# Nanobody variants against a Brevibacterium winged helix protein

The starting design is a nanobody that sits with all three CDR loops against helices and adjoining loops of its target, a winged helix DNA-binding domain-containing protein from Brevibacterium.

Target: MTAHALEQLSPLLSNPTRLALVAGLDGCVKSDFQTIKQQLSVTDSTLSKHIAALEKEGLVDVKKGFVGKKTKTTLSLSRKGREVFEAHMQGLKEIARMSFAEEE

Starting design: QGQLVESGGGLVQPGGSLRLSCADAGDNLYVIKQAWYRQAPGKERELVARIDMFGWIRYADFVKGRFTISRDNAKSTLYLQMNSLKPEDTAMYYCARLVLLPMVSLATYWGQGTRVTVSA

Structure prediction before any mutation:
Amino acid sequence: MTAHALEQLSPLLSNPTRLALVAGLDGCVKSDFQTIKQQLSVTDSTLSKHIAALEKEGLVDVKKGFVGKKTKTTLSLSRKGREVFEAHMQGLKEIARMSFAEEE
Amino acid sequence: QGQLVESGGGLVQPGGSLRLSCADAGDNLYVIKQAWYRQAPGKERELVARIDMFGWIRYADFVKGRFTISRDNAKSTLYLQMNSLKPEDTAMYYCARLVLLPMVSLATYWGQGTRVTVSA
């Protein structure tokens, strides 16, 4: 029971900040770096590291472009990212519904 | 980290009320679920109430609407409001929480307990 639920979890989403980032994207077509940074209350360097980790594994798509003369980084959840997120959340729900005694 | 400190226990008359608190000294933990358990002398520890990260709450049958579990995420504190207390509620009350750790592993943390005594 618990071993099956753990197999559904992603190591990448077993970090609270990365989970919050991906969960926020699940409700959106896309979002941008500054909006995500403010929502998560993290530094530029911390957010960049999380985005890089997620992009490396194909969970998010990153598009860089311009608004006027300024660069703008836009993020969206990939198909793989949605599948990983949904499995992760299902595993968490299974674990959450167990009694503490059954988790041995 | 992951130390839990219960408070709010004490001596109360039948029909009385107590509010138990469980504070977490740690921060930014990935808490999946939290619970209150109790253990009376000579008996096995038993679930009183449980709340998970999705907001689902479960009470043991003996609670029968007398107790309410709640939490304050801003203060990282778990509560148990106990009303209409009976002598059979006399026990040591423990809080527990299940945490998801890095490397996809689970850890359960238990407090030291707070004593509740219900007697005339």
């Amino acid at each position: 029971m618990t071993a099956h639920a753990l197999e559904q979890l992603s190591p990448l989403l077993s970090n609270p900040t990365r989970l919050a980032l991906v969960a926020g994207l699940d409700g959106c077509v896309k979002s941008d770096f500054q909006t995500i940074k403010q929502q998560l209350s993290v530094t530029d360097s911390t957010l960049s590291k999380h985005i890089a980790a997620l992009e490396k594994e194909g969970l998010v798509d990153v598009k860089k472009g311009f608004v006027g003369k300024k660069t703008k980084t836009t993020l969206s959840l990939s198909r793989k990212g949605r599948e990983v997120f949904e499995a992760h959340m299902q595993g968490l729900k299974e674990i959450a519904r167990m009694s503490f005694a059954e988790e041995e | 980290q992951g130390q839990l400190v219960e408070s709010g226990g004490g001596l109360v008359q039948p029909g009385g009320s107590l509010r138990l608190s469980c504070a977490d000294a740690g921060d930014n933990l990935y808490v999946i679920k939290q619970a209150w358990y109790r253990q009376a002398p000579g008996k096995e520890r038993e679930l009183v109430a449980r709340i998970d990260m999705f907001g689902w709450i479960r009470y043991a049958d003996f609670v029968k609407g007398r107790f309410t579990i709640s939490r304050d995420n801003a203060k990282s504190t778990l509560y148990l409001q106990m009303n209409s207390l009976k002598p059979e509620d006399t026990a040591m009350y423990y809080c527990a929480r299940l945490v998801l750790l890095p490397m996809v592993s689970l850890a359960t943390y238990w407090g030291q307990g707070t004593r509740v005594t219900v007697s005339a």

Numbering is sequential along each chain. The binder's CDR1 and CDR2 cover the helix carrying target Leu92 and Ala96, while CDR3 reaches target Leu6, Leu9 and Pro11. Several binder residues, including framework Tyr37, gather around target Phe100. All structures and binding effects are model predictions, and experiments might disagree.

## Trial 1: Asp52Arg and Leu98Phe

Binder Asp52 in CDR2 rests against target Ala96, and binder Leu98 in CDR3 meets target Phe100 and Glu103. With arginine and phenylalanine in their places, predicted affinity decreases sharply. No reliable pose emerges, but either larger side chain could crowd the interface.

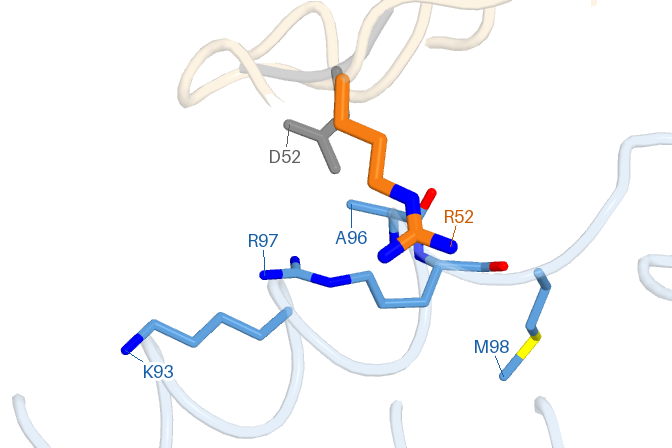
Asp52Arg overlaid on the earlier pose near target Ala96 and Arg97, with the old side chain gray, the new one orange and target residues blue. Dashes in these pictures mark polar contacts in a single prediction; the text goes by what most predictions agree on, which may be fewer bonds.

## Trial 2: Lys33Asn and Leu100Thr

In CDR1, binder Lys33 hydrogen-bonds to the backbone of target Ile95 and Met98, touches Ala96 and Phe100, and forms a salt bridge with Glu103. Binder Leu100 in CDR3 contacts target Leu9 and Ser14. The variant ranks far worse. Its placement is uncertain, though both polar replacements offer less hydrocarbon for packing.

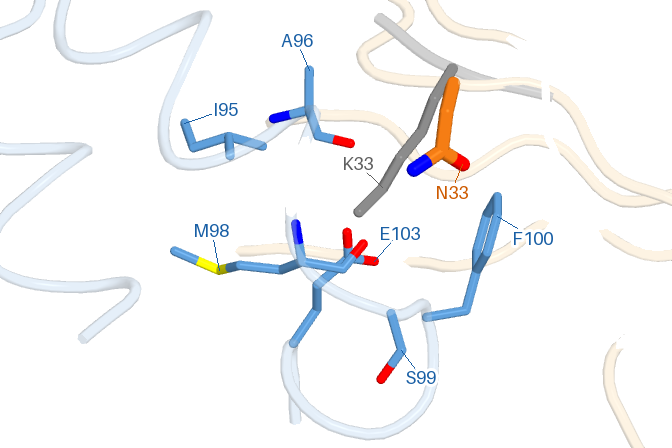
Lys33Asn overlaid on the earlier pose near target Ile95, Met98 and Glu103.

## Trial 3: Arg50Tyr and Asp52Ser

Binder Arg50 in CDR2 skims the target from Ala96 to Phe100, while binder Asp52 touches target Ala96. Replacing both is predicted to be very damaging. The binder has no dependable pose, and the loss of either charged group could be responsible.

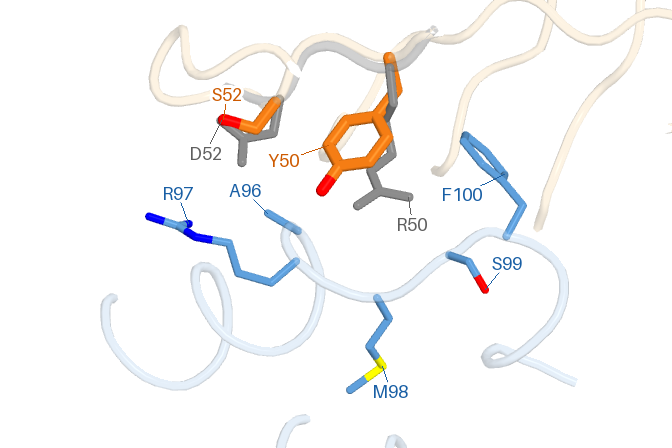
Arg50Tyr and Asp52Ser overlaid on the earlier pose beside target Ala96 through Phe100.

## Trial 4: Asp52Lys and Met53Val

These CDR2 edits reverse the charge beside target Ala96 and shorten the methionine lying against target Leu92. Computed binding goes down steeply. Without a trustworthy pose, contacts cannot explain the drop.

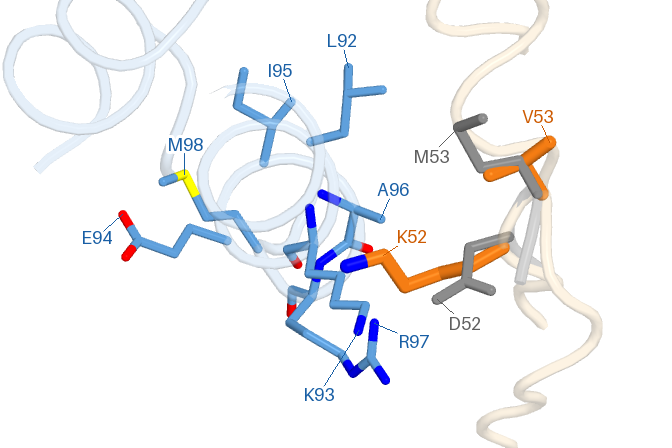
Asp52Lys and Met53Val overlaid on the earlier pose near target Leu92 and Ala96.

## Trial 5: Leu100Tyr

An aromatic side chain replaces the binder leucine that touches target Leu9 and Ser14. This edit alone greatly decreases predicted affinity. The new contacts are uncertain, but tyrosine may be too bulky or rigid for the space leucine fills.

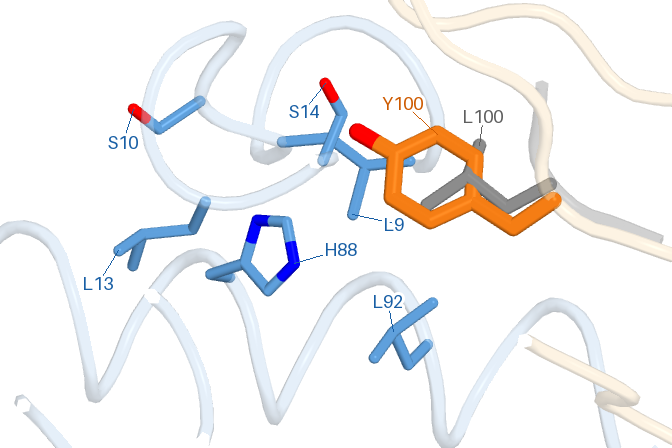
Leu100Tyr near target Leu9, Ser14 and His88.

## Trial 6: Arg50Leu and Leu100His

Binder Arg50, lightly touching target Ala96 through Phe100, becomes leucine, and binder Leu100, against target Leu9 and Ser14, becomes histidine. The pair ranks much worse. No convincing complex forms in the model, possibly because histidine substitutes poorly for leucine or because the arginine matters.

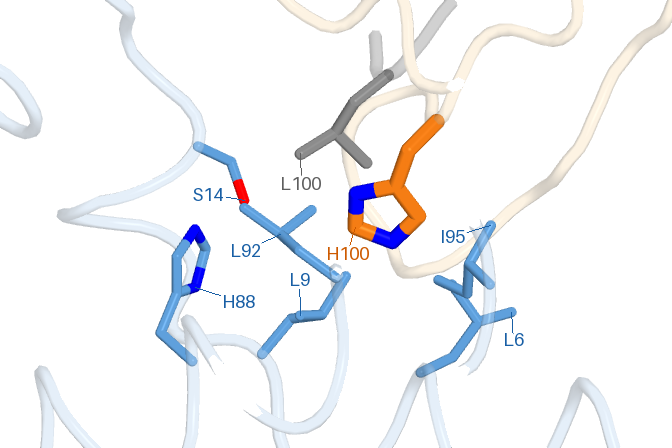
Leu100His overlaid on the earlier pose near target Leu9 and Ser14.

## Trial 7: Ile32Leu and Leu98Asn

Binder Ile32 in CDR1 nestles against target Leu92, Ile95 and Ala96, and binder Leu98 meets target Phe100 and Glu103. Together the edits are predicted to be severely damaging. The pose is unresolved; altered branching against the helix and a polar amide beside the target's phenylalanine are both plausible costs.

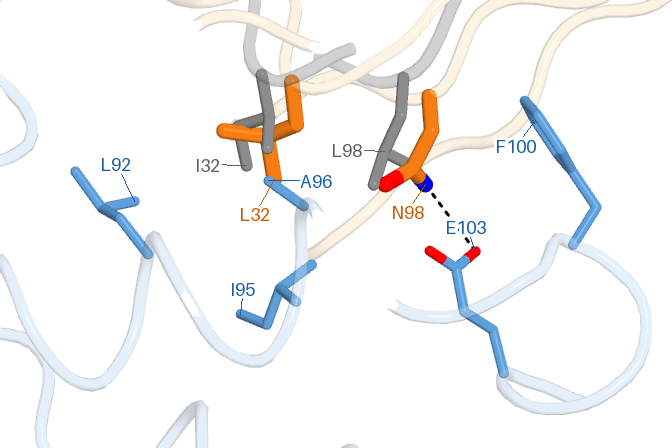
Ile32Leu and Leu98Asn near target Leu92, Ile95 and Phe100.

## Trial 8: Lys33Val

Valine replaces the binder lysine that bonds to the backbone of target Ile95 and Met98 and pairs with Glu103. Predicted affinity increases, making this the best design so far. Val33 loses those polar interactions but still touches target Ala96 and Phe100, and binder Arg50 gains hydrogen bonds to the backbone of target Ala96 and Met98. A compact hydrophobic residue probably suits this patch and may let the arginine settle closer. Asparagine is also short, but it is polar and came with a second edit.

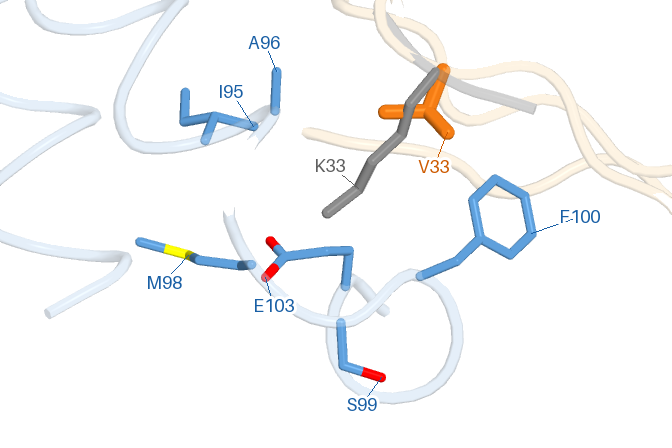
Lys33Val near target Ala96, Phe100 and Glu103.

## Trial 9: Asp52Tyr

With Lys33Val carried forward, tyrosine replaces the binder aspartate beside target Ala96. Computed binding goes far down. The binder adopts a different pose, with its Tyr52 against target Gly27, suggesting that the original arrangement cannot accommodate the ring or depends on the aspartate.

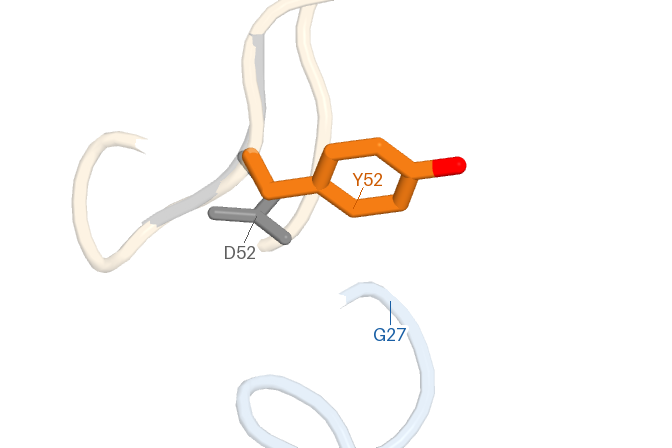
Asp52Tyr near target Gly27, with the old binder overlaid on the new pose.

## Trial 10: Tyr30Trp and Val104Leu

Binder Tyr30 in CDR1 hydrogen-bonds to target His88 and the Leu13 backbone, and touches Ser14, Asn15, Pro16, Leu19 and Leu92. Binder Val104 in CDR3 lies against target Leu9 and Pro11. Enlarging both gives a design that ranks far worse. It cannot be placed reliably, perhaps because of crowding at either site.

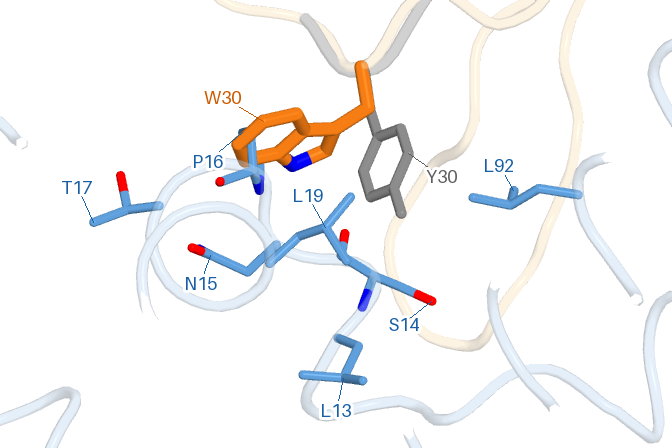
Tyr30Trp overlaid on the earlier pose near target Leu13, Pro16 and Leu19.

## Trial 11: Tyr30Thr and Phe54Asn

Binder Tyr30 bridges target Leu13 and His88, while binder Phe54 in CDR2 covers target Met89, Leu92, Lys93 and Ala96. When both become small and polar, predicted affinity decreases greatly. No clear pose remains, and lost hydrophobic surface at either position is a possible cause.

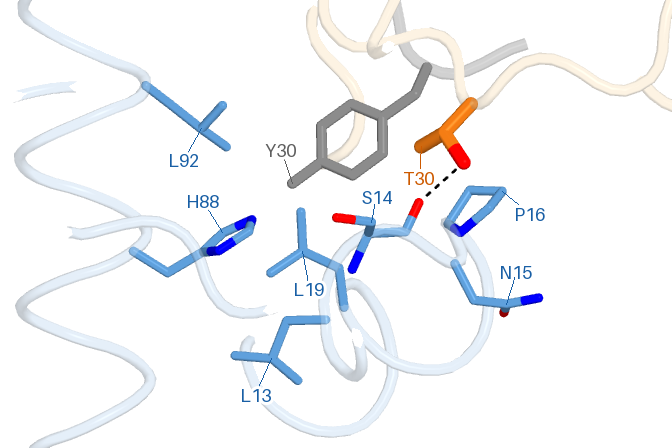
Tyr30Thr near target Leu13, Pro16 and His88.

## Trial 12: Ala35Thr and Asp52Asn

Binder Ala35 in CDR1 touches target Phe100, and binder Asp52 touches target Ala96. These two edits are predicted to be highly damaging. Contacts cannot be assigned, but threonine may crowd the target's ring, or the aspartate's charge may matter, since asparagine nearly preserves its shape.

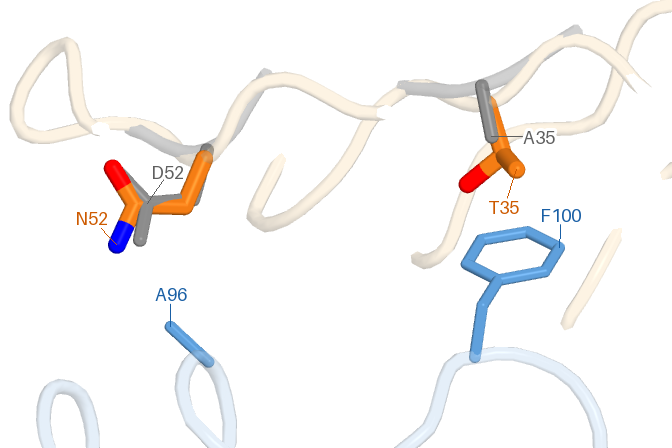
Asp52Asn and Ala35Thr overlaid on the earlier pose near target Ala96 and Phe100.

## Trial 13: Trp56Asp and Met103Asp

Binder Trp56 in CDR2 only grazes target Lys93, and binder Met103 in CDR3 has no consistent target partner. Computed binding goes up, and both edits join Lys33Val in the best design so far. Neither aspartate makes a lasting target contact, so contacts do not explain the gain, and neither edit can be credited alone.

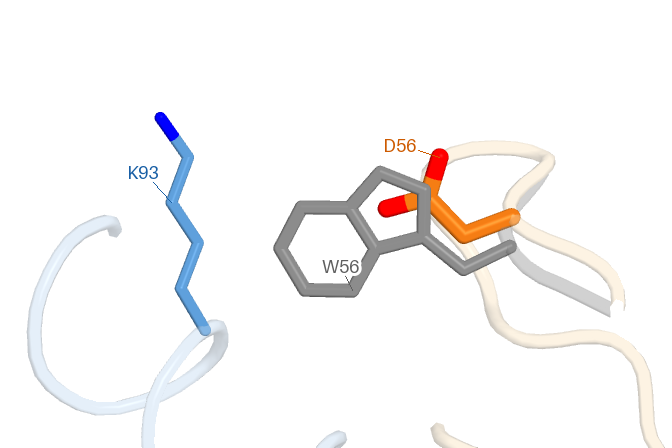
Trp56Asp near target Lys93.

## Trial 14: Leu100Ser

A small polar residue replaces binder Leu100 against target Leu9 and Ser14. The result ranks much worse than the best design so far. Ser100 merely brushes target Ser14, and binder Tyr30 loses its hydrogen bond to the target Leu13 backbone and its contacts with Ser14 and Asn15. Leucine therefore seems to support neighboring contacts too. Taken with the tyrosine variant, this suggests a site suited to a medium-sized aliphatic side chain.

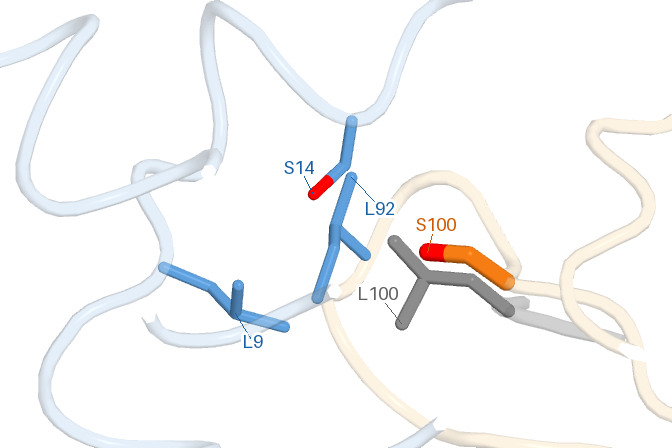
Leu100Ser near target Leu9, Ser14 and Leu92.

## Trial 15: Asp52Trp and Phe54Trp

Tryptophans replace binder Asp52, beside target Ala96, and binder Phe54, over target Met89, Leu92, Lys93 and Ala96. A large decrease in predicted affinity follows. The model finds no firm pose, possibly because CDR2 becomes too bulky to lie against the helix.

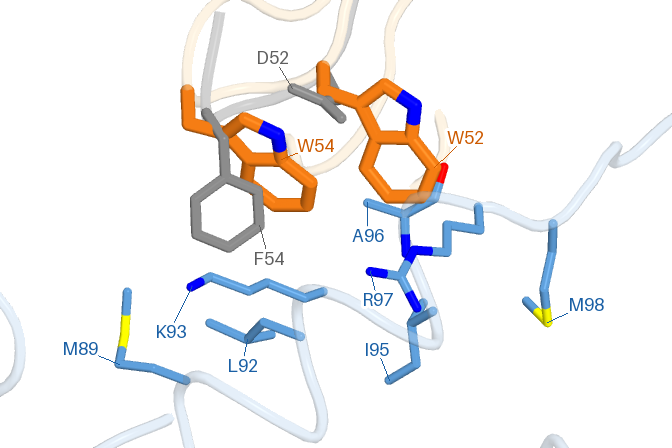
Phe54Trp and Asp52Trp overlaid on the earlier pose near target Met89, Leu92 and Ala96.

## Trial 16: Tyr30Val and Asp103Thr

Valine replaces binder Tyr30, which bonds to target Leu13 and His88, and threonine replaces binder Asp103, which has no stable target contact. The combination is predicted to be advantageous and is kept. Val30 retains contact with target Ser14, Pro16 and Leu19 without the hydrogen bonds, while binder Thr103 still lacks a regular partner. Compact nonpolar packing may suffice at binder position 30, although the two edits' contributions cannot be separated.

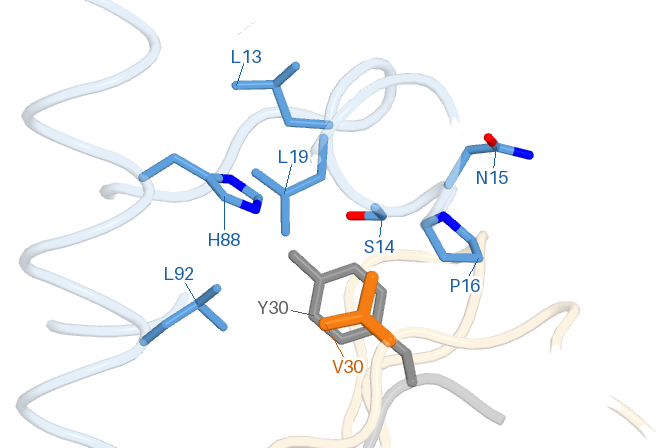
Tyr30Val near target Ser14, Pro16 and Leu19.

## Tyr30Val, Lys33Val, Trp56Asp and Met103Thr together

The overall best design carries these four edits. It ranks far better than the start, and its interface is predicted with confidence.

Final design: QGQLVESGGGLVQPGGSLRLSCADAGDNLVVIVQAWYRQAPGKERELVARIDMFGDIRYADFVKGRFTISRDNAKSTLYLQMNSLKPEDTAMYYCARLVLLPTVSLATYWGQGTRVTVSA

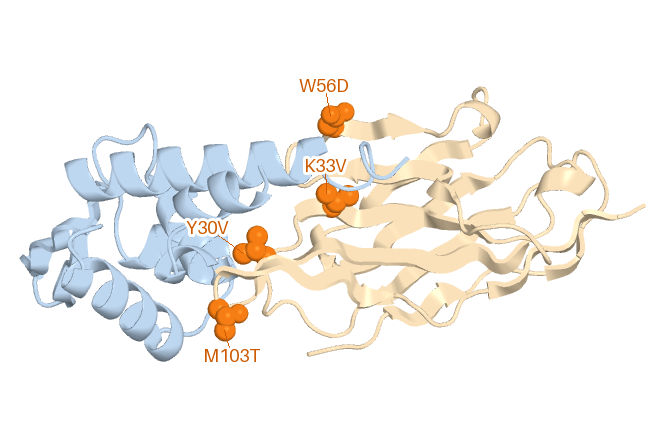
The final complex, with the target pale blue, the binder pale orange and side chains that differ from the start as orange spheres.

## What this target wants from a binder

The predictions favor a largely hydrophobic interface. Binder Ile32, Met53 and Phe54 cover the helix around target Leu92, and binder Val33, Ala35, Tyr37 and Leu98 surround target Phe100. Binder Leu100, Val104 and Leu106 meet the target's N-terminal stretch, while binder Arg50 hydrogen-bonds to the target Ala96 backbone.

Single edits give the clearest preferences on the binder: valine over lysine at 33, leucine over tyrosine or serine at 100, and aspartate over tyrosine at 52. Every other replacement of Asp52 also ranks far worse, though always alongside another edit. Valine at 30, aspartate at 56 and threonine at 103 are supported only in combination.

The predictions argue against disturbing binder Asp52 or Leu100 and, less certainly, against adding bulk or polarity at the other hydrophobic contacts. Close nonpolar fit appears to matter more here than preserving every hydrogen bond or salt bridge.